Nanobody variants against a DnaA C-terminal domain-containing protein

Our target is a chromosomal replication initiator DnaA C-terminal domain-containing protein from Chloracidobacterium sp., or possibly one domain of it. The site is mostly helical and brings together stretches from both ends of the chain.

Here is the target sequence: MLLLPFDADLLLNVIEQVFEMERENFFGSGKNKRIITAKEVFILIGKESGATITEMSRIVGLDQSNAGRRFDAARQKCKTDPEFESTWKKVQEQYKQRIALSHV

And here is the starting nanobody, 120 residues long: QVQLQESGGGLVQPGGSLRLSCAASGFTVSGVSLSWVRQAPGEGREWVSSIRGSDGFPFYAKSVKGRFTIARDNVKNTLYLLMDSLKSDDTAVYYCAKVDHEGGGLTISWGQGTQVTVSS

The predicted pose of the binder on its target:
């Protein structure tokens, strides 16, 4: 996705649909696996789209070191966890479609 | 060559229903991600709904979720948008779109559009 700016609101909208969650839960301090996975997918795609860890940490409500650890975990899960990979690809594919259509 | 042709628009009362069709040629709709986009008079284009190619997973704009259903018919090679509970805010030209990512390039194929008018 060359030269298209990161759109956090659009990515959150996709995540809400894939994870079947309200974004209020995403911003909360909940520690359940679904929320943690949603934040990890957000951070992974945001970084791939040119956002900084600092930028993403503000959005997901984590300090910078915790956001960095979630990014590292997400990268590893893409290689080792088929369920995580499948979920991440579903979000990524739709985000790429949406961001392309928004810049027509 | 990819071609998309929308149809099924018309004039409908608030609360009414319509089914839009997008006939595809030059590719098969199965396994391909496709989208509906609409444009109201004097406004920019607004994404409405997408269907994920690999598994048919549907996505909807917040403004239409619960009222619209995206579907495809692989036999007729056609994408559909089933619209229920229509409101005046749904008045727009509706387009189907195919986004292709190729070797760092981006191509978007559009149909000609079909007019939906919801009279208040």
């Amino acid at each position: 996705m060359l030269l298209l700016p990161f759109d956090a609101d659009l990515l959150l909208n996709v995540i809400e649909q894939v994870f079947e969650m309200e974004r209020e839960n995403f911003f909360g301090s909940g520690k359940n696996k679904r929320i943690i996975t949603a934040k990890e997918v957000f951070i992974l795609i945001g970084k791939e789209s040119g956002a900084t860890i600092t930028e993403m940490s503000r959005i997901v409500g984590l300090d910078q070191s915790n956001a960095g650890r979630r990014f590292d975990a997400a990268r590893q899960k893409c290689k080792t966890d088929p369920e995580f990979e499948s979920t991440w690809k579903k979000v990524q594919e739709q985000y790429k479609q949406r961001i392309a259509l928004s810049h027509v | 060559q990819v071609q998309l042709q929308e149809s099924g628009g018309g004039l409908v009362q608030p609360g009414g229903s319509l089914r839009l069709s997008c006939a595809a040629s030059g590719f098969t709709v199965s396994g391909v991600s496709l989208s509906w986009v609409r444009q109201a008079p004097g406004e920019g284009r607004e994404w409405v709904s997408s269907i994920r190619g690999s598994d048919g997973f549907p996505f909807y704009a917040k403004s239409v979720k619960g009222r619209f259903t995206i579907a495809r018919d692989n036999v007729k090679n056609t994408l559909y948008l089933l619209m229920d509970s229509l409101k005046s805010d749904d008045t727009a030209v509706y387009y189907c779109a195919k986004v292709d990512h190729e070797g760092g390039g981006l191509t978007i194929s559009w149909g000609q559009g079909t007019q939906v008018t919801v009279s208040s």

Every verdict on binding comes from a computed assessment of a predicted structure, with nothing measured. Residues are numbered sequentially along each chain, without an antibody scheme.

At the start, the binder's CDR2 meets target Gln17, Val18, Lys90, Glu93 and Gln94. Its CDR3 lies farther along, between target Lys96 and Val104, and its framework also touches target Arg98 and Leu101. Each round makes changes to the best design so far, which we call the reference.

1. We begin with V32T+R52I+S54Q+V99D, and predicted binding is improved. Binder Arg52 forms a salt bridge with target Glu93 but also puts its positive charge near Lys90. Ile52 rests against both, and against Gln94, so relief of repulsion may help. In CDR3, Asp99 gives up the valine's packing on target Gln97 and Leu101, while binder Ser33 and Ser35 gain hydrogen bonds with Gln97. Binder Thr32 and Gln54 make no steady contact. We cannot credit any single change, and all four go into the new reference.

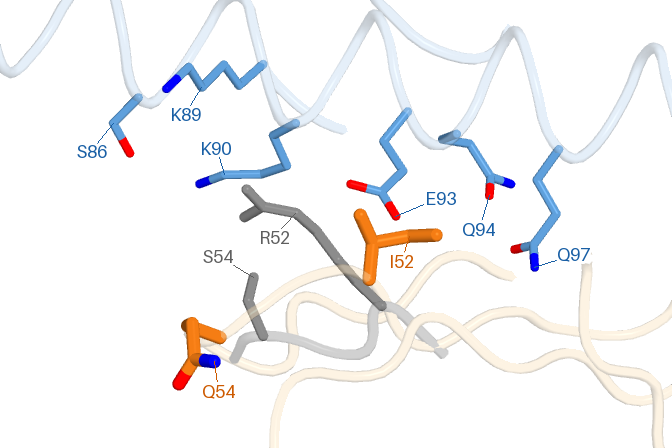
R52I+S54Q near target Lys90, Glu93 and Gln94, with old side chains gray, new ones orange and target residues blue. Dashes in these pictures mark polar contacts in a single prediction; some don't hold up in repeat predictions, and the text doesn't count them.

2. With S33T+L34I+F57P+F59Y, the modelled interaction gets much weaker. In the reference, CDR2's Phe57 and Phe59 both cover target Gln17, Val18 and Lys90. In CDR1, Ser33 hydrogen-bonds to target Glu93, and Leu34 only grazes Gln97. The variant cannot be placed reliably, so we have no new contacts to inspect. Losing one aromatic ring and adding a hydroxyl to the other may spoil the packing, and we keep the reference.

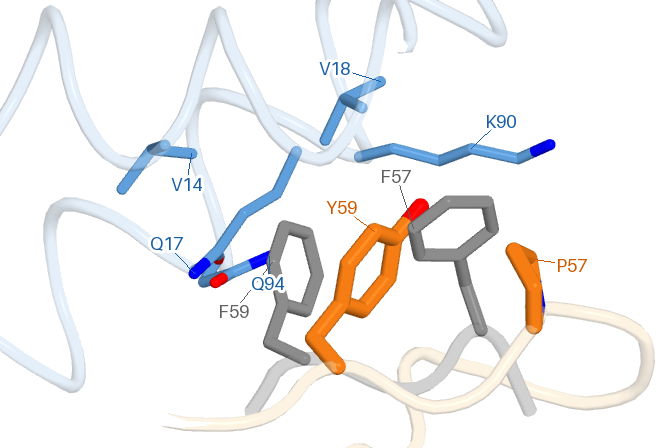
F57P+F59Y beside target Val14, Gln17, Val18, Lys90 and Gln94.

3. S33K+I52D is predicted to diminish binding sharply. Binder Lys33 lies along target Glu93, Gln94 and Gln97, trading the serine's hydrogen bonds for one to Gln94. Binder Asp52 still touches target Lys90, but loses the rest of the isoleucine's packing and brings a negative charge close to Glu93. That repulsion is a plausible cost, though the long lysine could also be responsible.

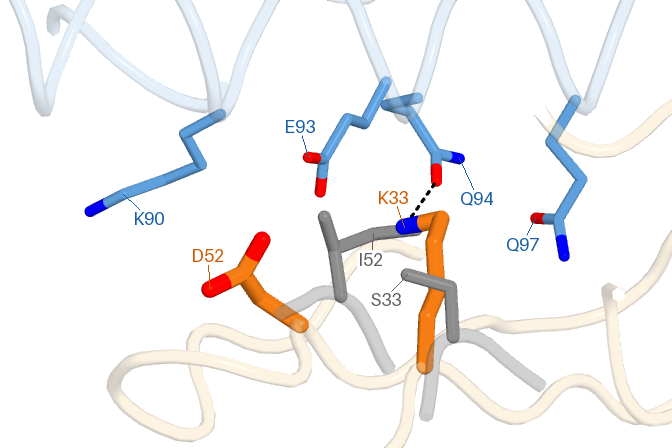
S33K+I52D with target Lys90, Glu93, Gln94 and Gln97.

4. For I52K+F57L+F59G+D99N, the predicted effect is strongly negative. No dependable pose emerges, so we reason from the old contacts. Glycine removes the binder ring that spans target Val14, Gln17, Val18, Lys90 and Gln94, and leucine replaces the ring next to it. Lysine at binder position 52 could repel target Lys90. Binder Asp99 has little contact to lose, which points toward the CDR2 changes without proving the case.

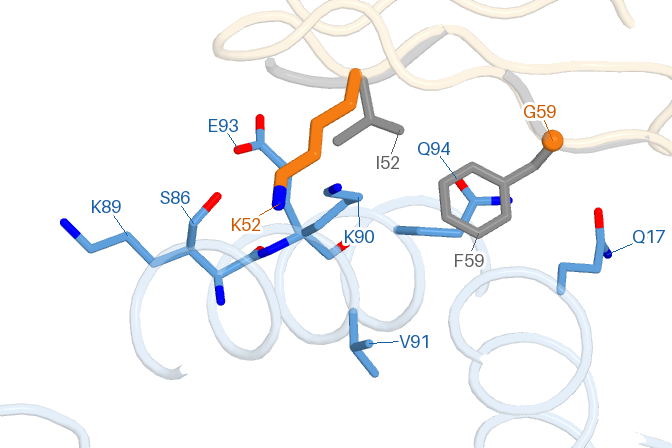
I52K+F59G laid onto the reference pose, near target Gln17, Lys90, Glu93 and Gln94.

5. Now a single change, L106W, leaves predicted binding essentially unchanged. In CDR3, Leu106 sits against Leu2 and Leu4 in the target's N-terminal loop. The larger tryptophan reaches target Met1, Leu4, Ile99 and Ala100. A wider footprint brings no clear advantage here, so the reference keeps its leucine.

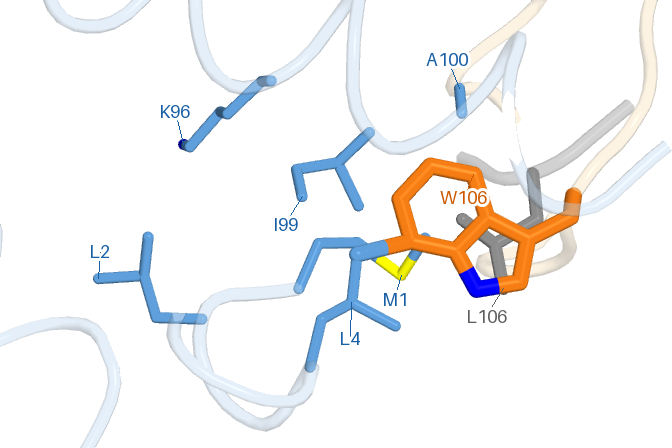
L106W among target Met1, Leu2, Leu4, Ile99 and Ala100.

6. F59M+I108L underperforms badly in silico. Binder Phe59 bridges the target's helices around Val18 and Gln94, while Ile108 in CDR3 leans on target Leu101 and Val104. Both replacements are hydrophobic, yet the variant finds no convincing placement. We can infer that shape matters at one or both positions, since methionine lacks a flat ring and leucine branches differently from isoleucine.

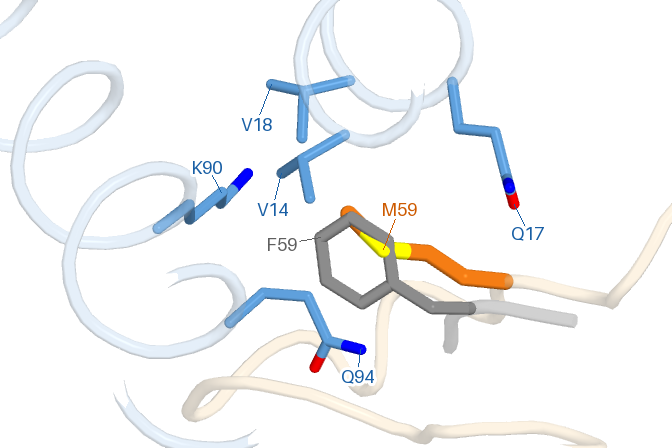
F59M facing target Val14, Gln17, Val18, Lys90 and Gln94.

7. Next is S33I+L106H, and predicted binding is greatly reduced. Binder Ile33 still touches target Glu93 and Gln97, but without the serine's hydrogen bonds. Binder His106 leaves target Leu2 and Leu4 and merely brushes Ala100. Elsewhere, binder Ile52 loses target Gln94, and binder Phe59 loses target Lys90. A bulkier, nonpolar residue at position 33 may suit this polar patch poorly, although the two changes are not separated.

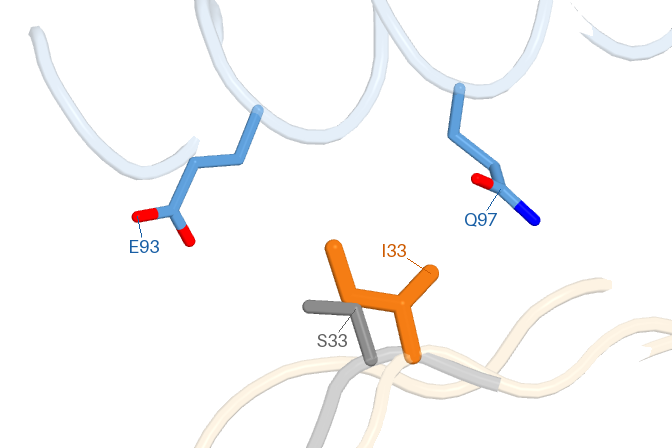
S33I next to target Glu93 and Gln97.

8. S35R+F57W+F59M+D99V has a large negative predicted effect, and its position on the target is uncertain. Arginine replaces the small CDR1 serine that hydrogen-bonds to target Gln97, and both CDR2 phenylalanines over target Val18 are exchanged. Crowding and disrupted packing are reasonable suspects. Binder Asp99 only skims target Gln97 and Ala100, and we cannot read the valine's own effect in this company.

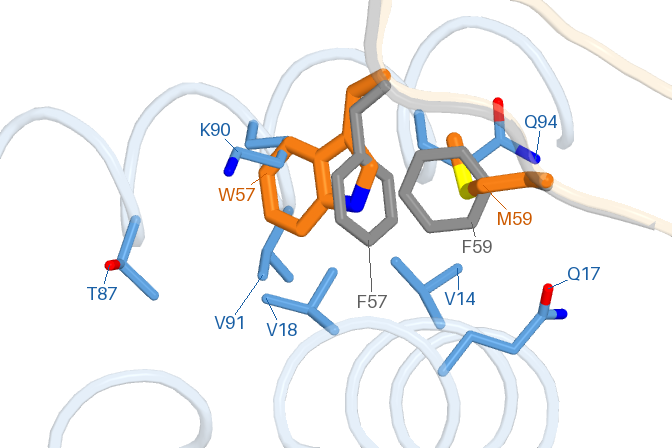
F57W+F59M superimposed on the reference pose, with target Gln17, Val18, Lys90 and Gln94.

9. With L106T, the modelled interaction stays about as strong. The small, polar threonine gives up the leucine's packing on target Leu2 and Leu4 and finds no lasting partner. This suggests that those contacts contribute little in the reference, which stays as it is.

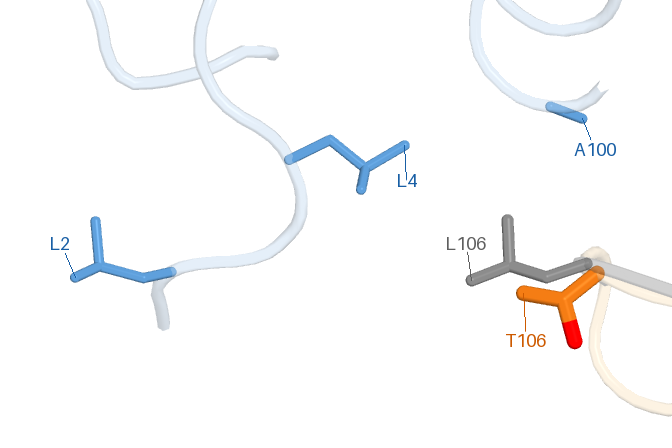
L106T near target Leu2, Leu4 and Ala100.

10. D55N is predicted to diminish binding by a wide margin. This CDR2 change removes a negative charge while nearly preserving shape, and neither side chain holds a steady contact with the target. Elsewhere, binder Ser33 loses its backbone hydrogen bond with target Gln97, and binder Phe59 comes away from target Lys90. The direct contacts do not explain the drop, though an electrostatic role is possible.

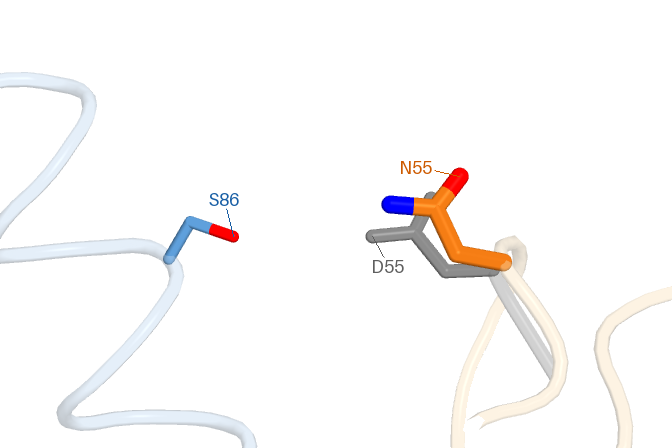
D55N shown with target Ser86.

11. For S50Y+F57Y, predicted binding falls steeply. Binder Ser50, in CDR2, hydrogen-bonds to target Gln94, and a tyrosine there would need far more room. The other change adds a hydroxyl to the ring lying on target Gln17, Val18 and Lys90. Without a trustworthy model of this complex, crowding remains an inference.

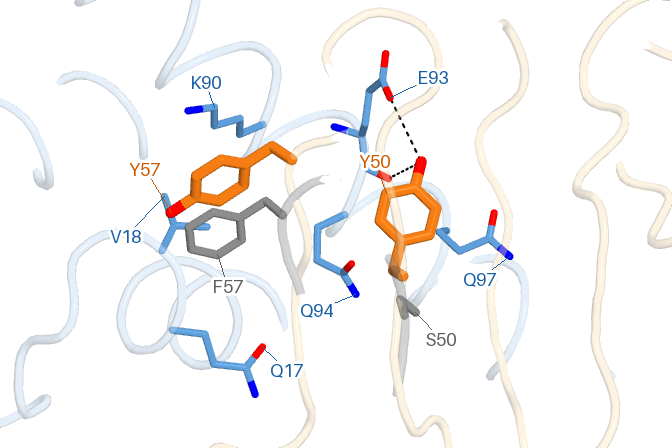
S50Y+F57Y around target Gln17, Val18, Lys90 and Gln94.

12. S50R+I108T makes the modelled interaction far weaker, again with no settled pose. Arginine puts a long, charged chain where a serine meets target Gln94. Threonine keeps the branching of binder Ile108 but offers less hydrophobic surface to target Leu101 and Val104. Either could hurt, though both large replacements for binder Ser50 now accompany heavy losses.

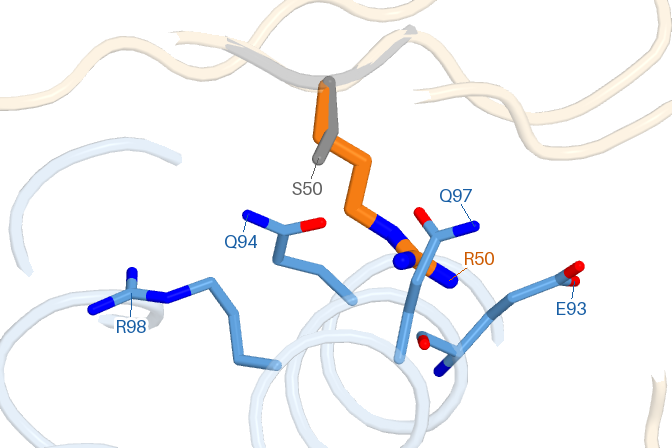
S50R laid onto the reference pose, beside target Glu93, Gln94, Gln97 and Arg98.

13. I52G+F57Y+H101F+L106T strongly underperforms in silico. Some contacts are new: binder Tyr57 hydrogen-bonds to the backbone of target Gln17, and Phe101 in CDR3 settles on target Lys96 and Ala100, whereas the histidine hardly reaches Glu93. But binder Gly52 loses the isoleucine's packing, and binder Phe59 loses target Lys90. Binder Thr106 only grazes target Met1. Since L106T alone is neutral, suspicion falls on the other changes, perhaps on the flexibility that glycine gives CDR2.

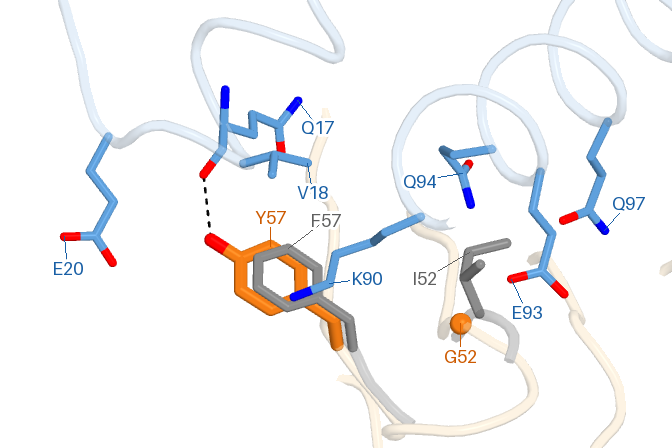
I52G+F57Y with target Gln17, Val18, Lys90, Glu93 and Gln94.

14. The predicted effect of D100V+L106I is roughly neutral. Binder position 100, in CDR3, has no stable contact as either aspartate or valine. Binder Ile106 touches target Met1 in place of Leu2 and Leu4. Both positions appear tolerant, and the reference remains the design from round 1.

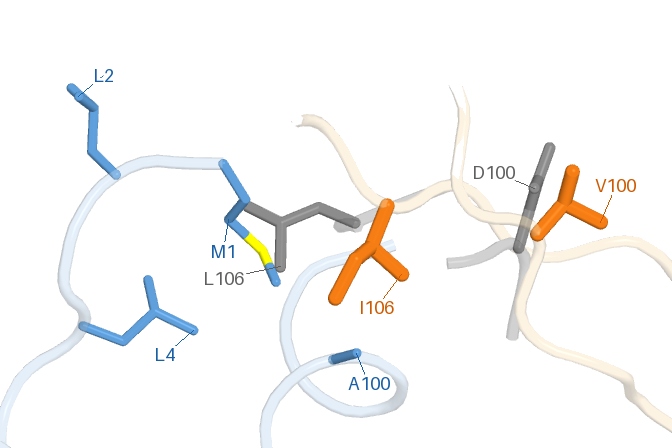
D100V+L106I near target Met1, Leu2, Leu4 and Ala100.

15. L106F performs about as well as the reference in silico. The ring keeps target Leu4 and exchanges Leu2 for Ala100. One hydrophobic contact seems to stand in for another, and the change is not carried forward.

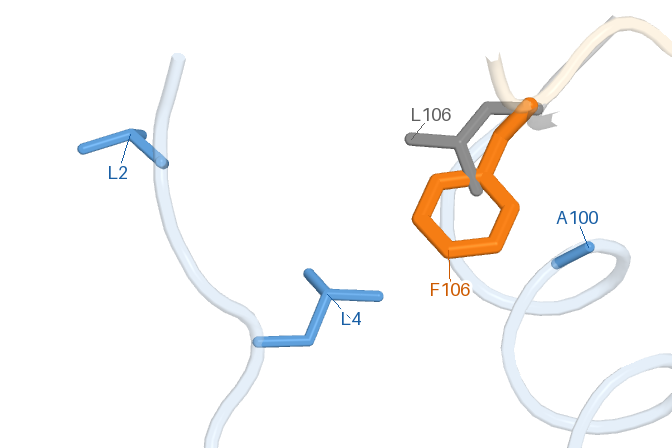
L106F beside target Leu2, Leu4 and Ala100.

16. D99V is predicted to boost binding. Where the binder's aspartate only skims target Gln97 and Ala100, valine nestles against both and against Leu101. A nonpolar side chain probably suits this largely hydrophobic patch better than a charge does. The gain comes even though binder Ser33 and Ser35 lose their hydrogen bonds with target Gln97, and binder Leu106 loses target Leu4. This restores the starting residue, suggesting that round 1 gains despite V99D. Val99 joins the reference.

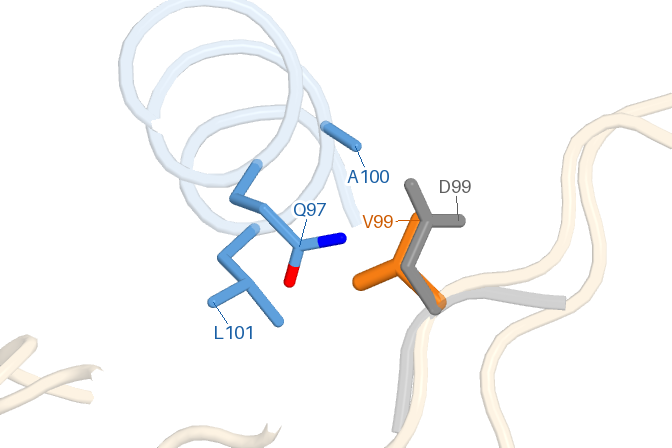
D99V against target Gln97, Ala100 and Leu101.

17. With I52A+L106W, the modelled interaction gets stronger. Binder Ala52 keeps target Lys90 but lets go of Glu93 and Gln94. Binder Leu106 by now rests only on target Ala100, and tryptophan adds Leu2, Leu4 and His103. Elsewhere, binder Gln54 gains hydrogen bonds to target Ser86 and framework Arg45 meets target Val104, while binder Phe59 loses target Lys90. L106W is neutral in round 5, so the smaller alanine may help CDR2 settle, but the background differs and neither change is isolated here. Both are kept.

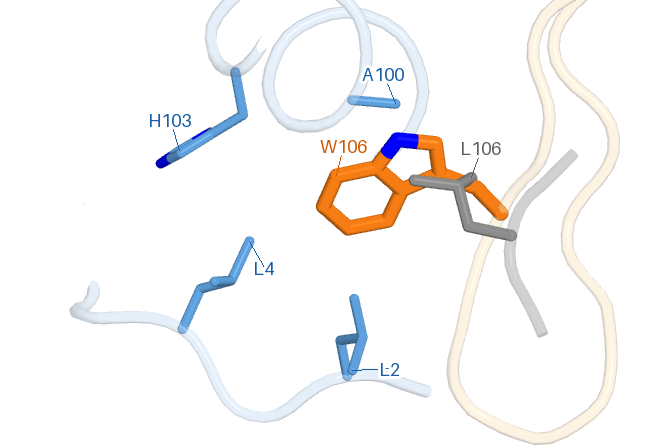
L106W among target Leu2, Leu4, Ala100 and His103.

The round 17 design is the best overall. It carries V32T+R52A+S54Q+L106W relative to the start, far outperforms the start in silico, and has a confidently predicted interface.

Here is its sequence: QVQLQESGGGLVQPGGSLRLSCAASGFTVSGTSLSWVRQAPGEGREWVSSIAGQDGFPFYAKSVKGRFTIARDNVKNTLYLLMDSLKSDDTAVYYCAKVDHEGGGWTISWGQGTQVTVSS

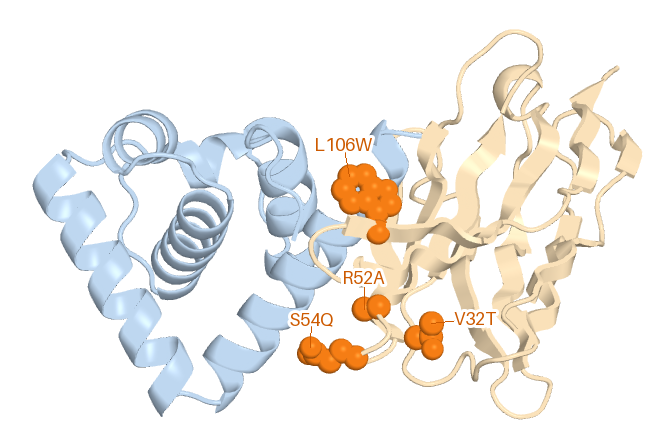
The whole final complex, with the target pale blue, the binder pale orange and side chains that differ from the start as orange spheres.

So what does this target want from a binder? Around target Gln17 and Val18, the predictions favor phenylalanines at binder positions 57 and 59. At target Glu93 and Gln94, they favor small hydrogen-bonding residues, binder Ser33 and Ser50. Every variant that replaces one of these four fares much worse, although always with other changes present.

Near target Lys90, the predictions favor alanine or isoleucine at binder position 52, and aspartate at 55. In the final model Asp55 forms a salt bridge with that lysine, a possible clue to the cost of D55N, and binder Gln54 reaches target Ser86.

Around target Leu101, they favor a hydrophobic surface built from binder Val37, Val99, Ile108 and Trp110, with the direct evidence coming from valine outperforming aspartate at 99. Binder position 106 is permissive, and tryptophan belongs to the best combination without helping when tried alone.

The predictions argue against bulk at binder positions 33 and 50, charge or glycine at 52, neutralizing Asp55, a negative charge at 99, and disturbing the paired phenylalanines.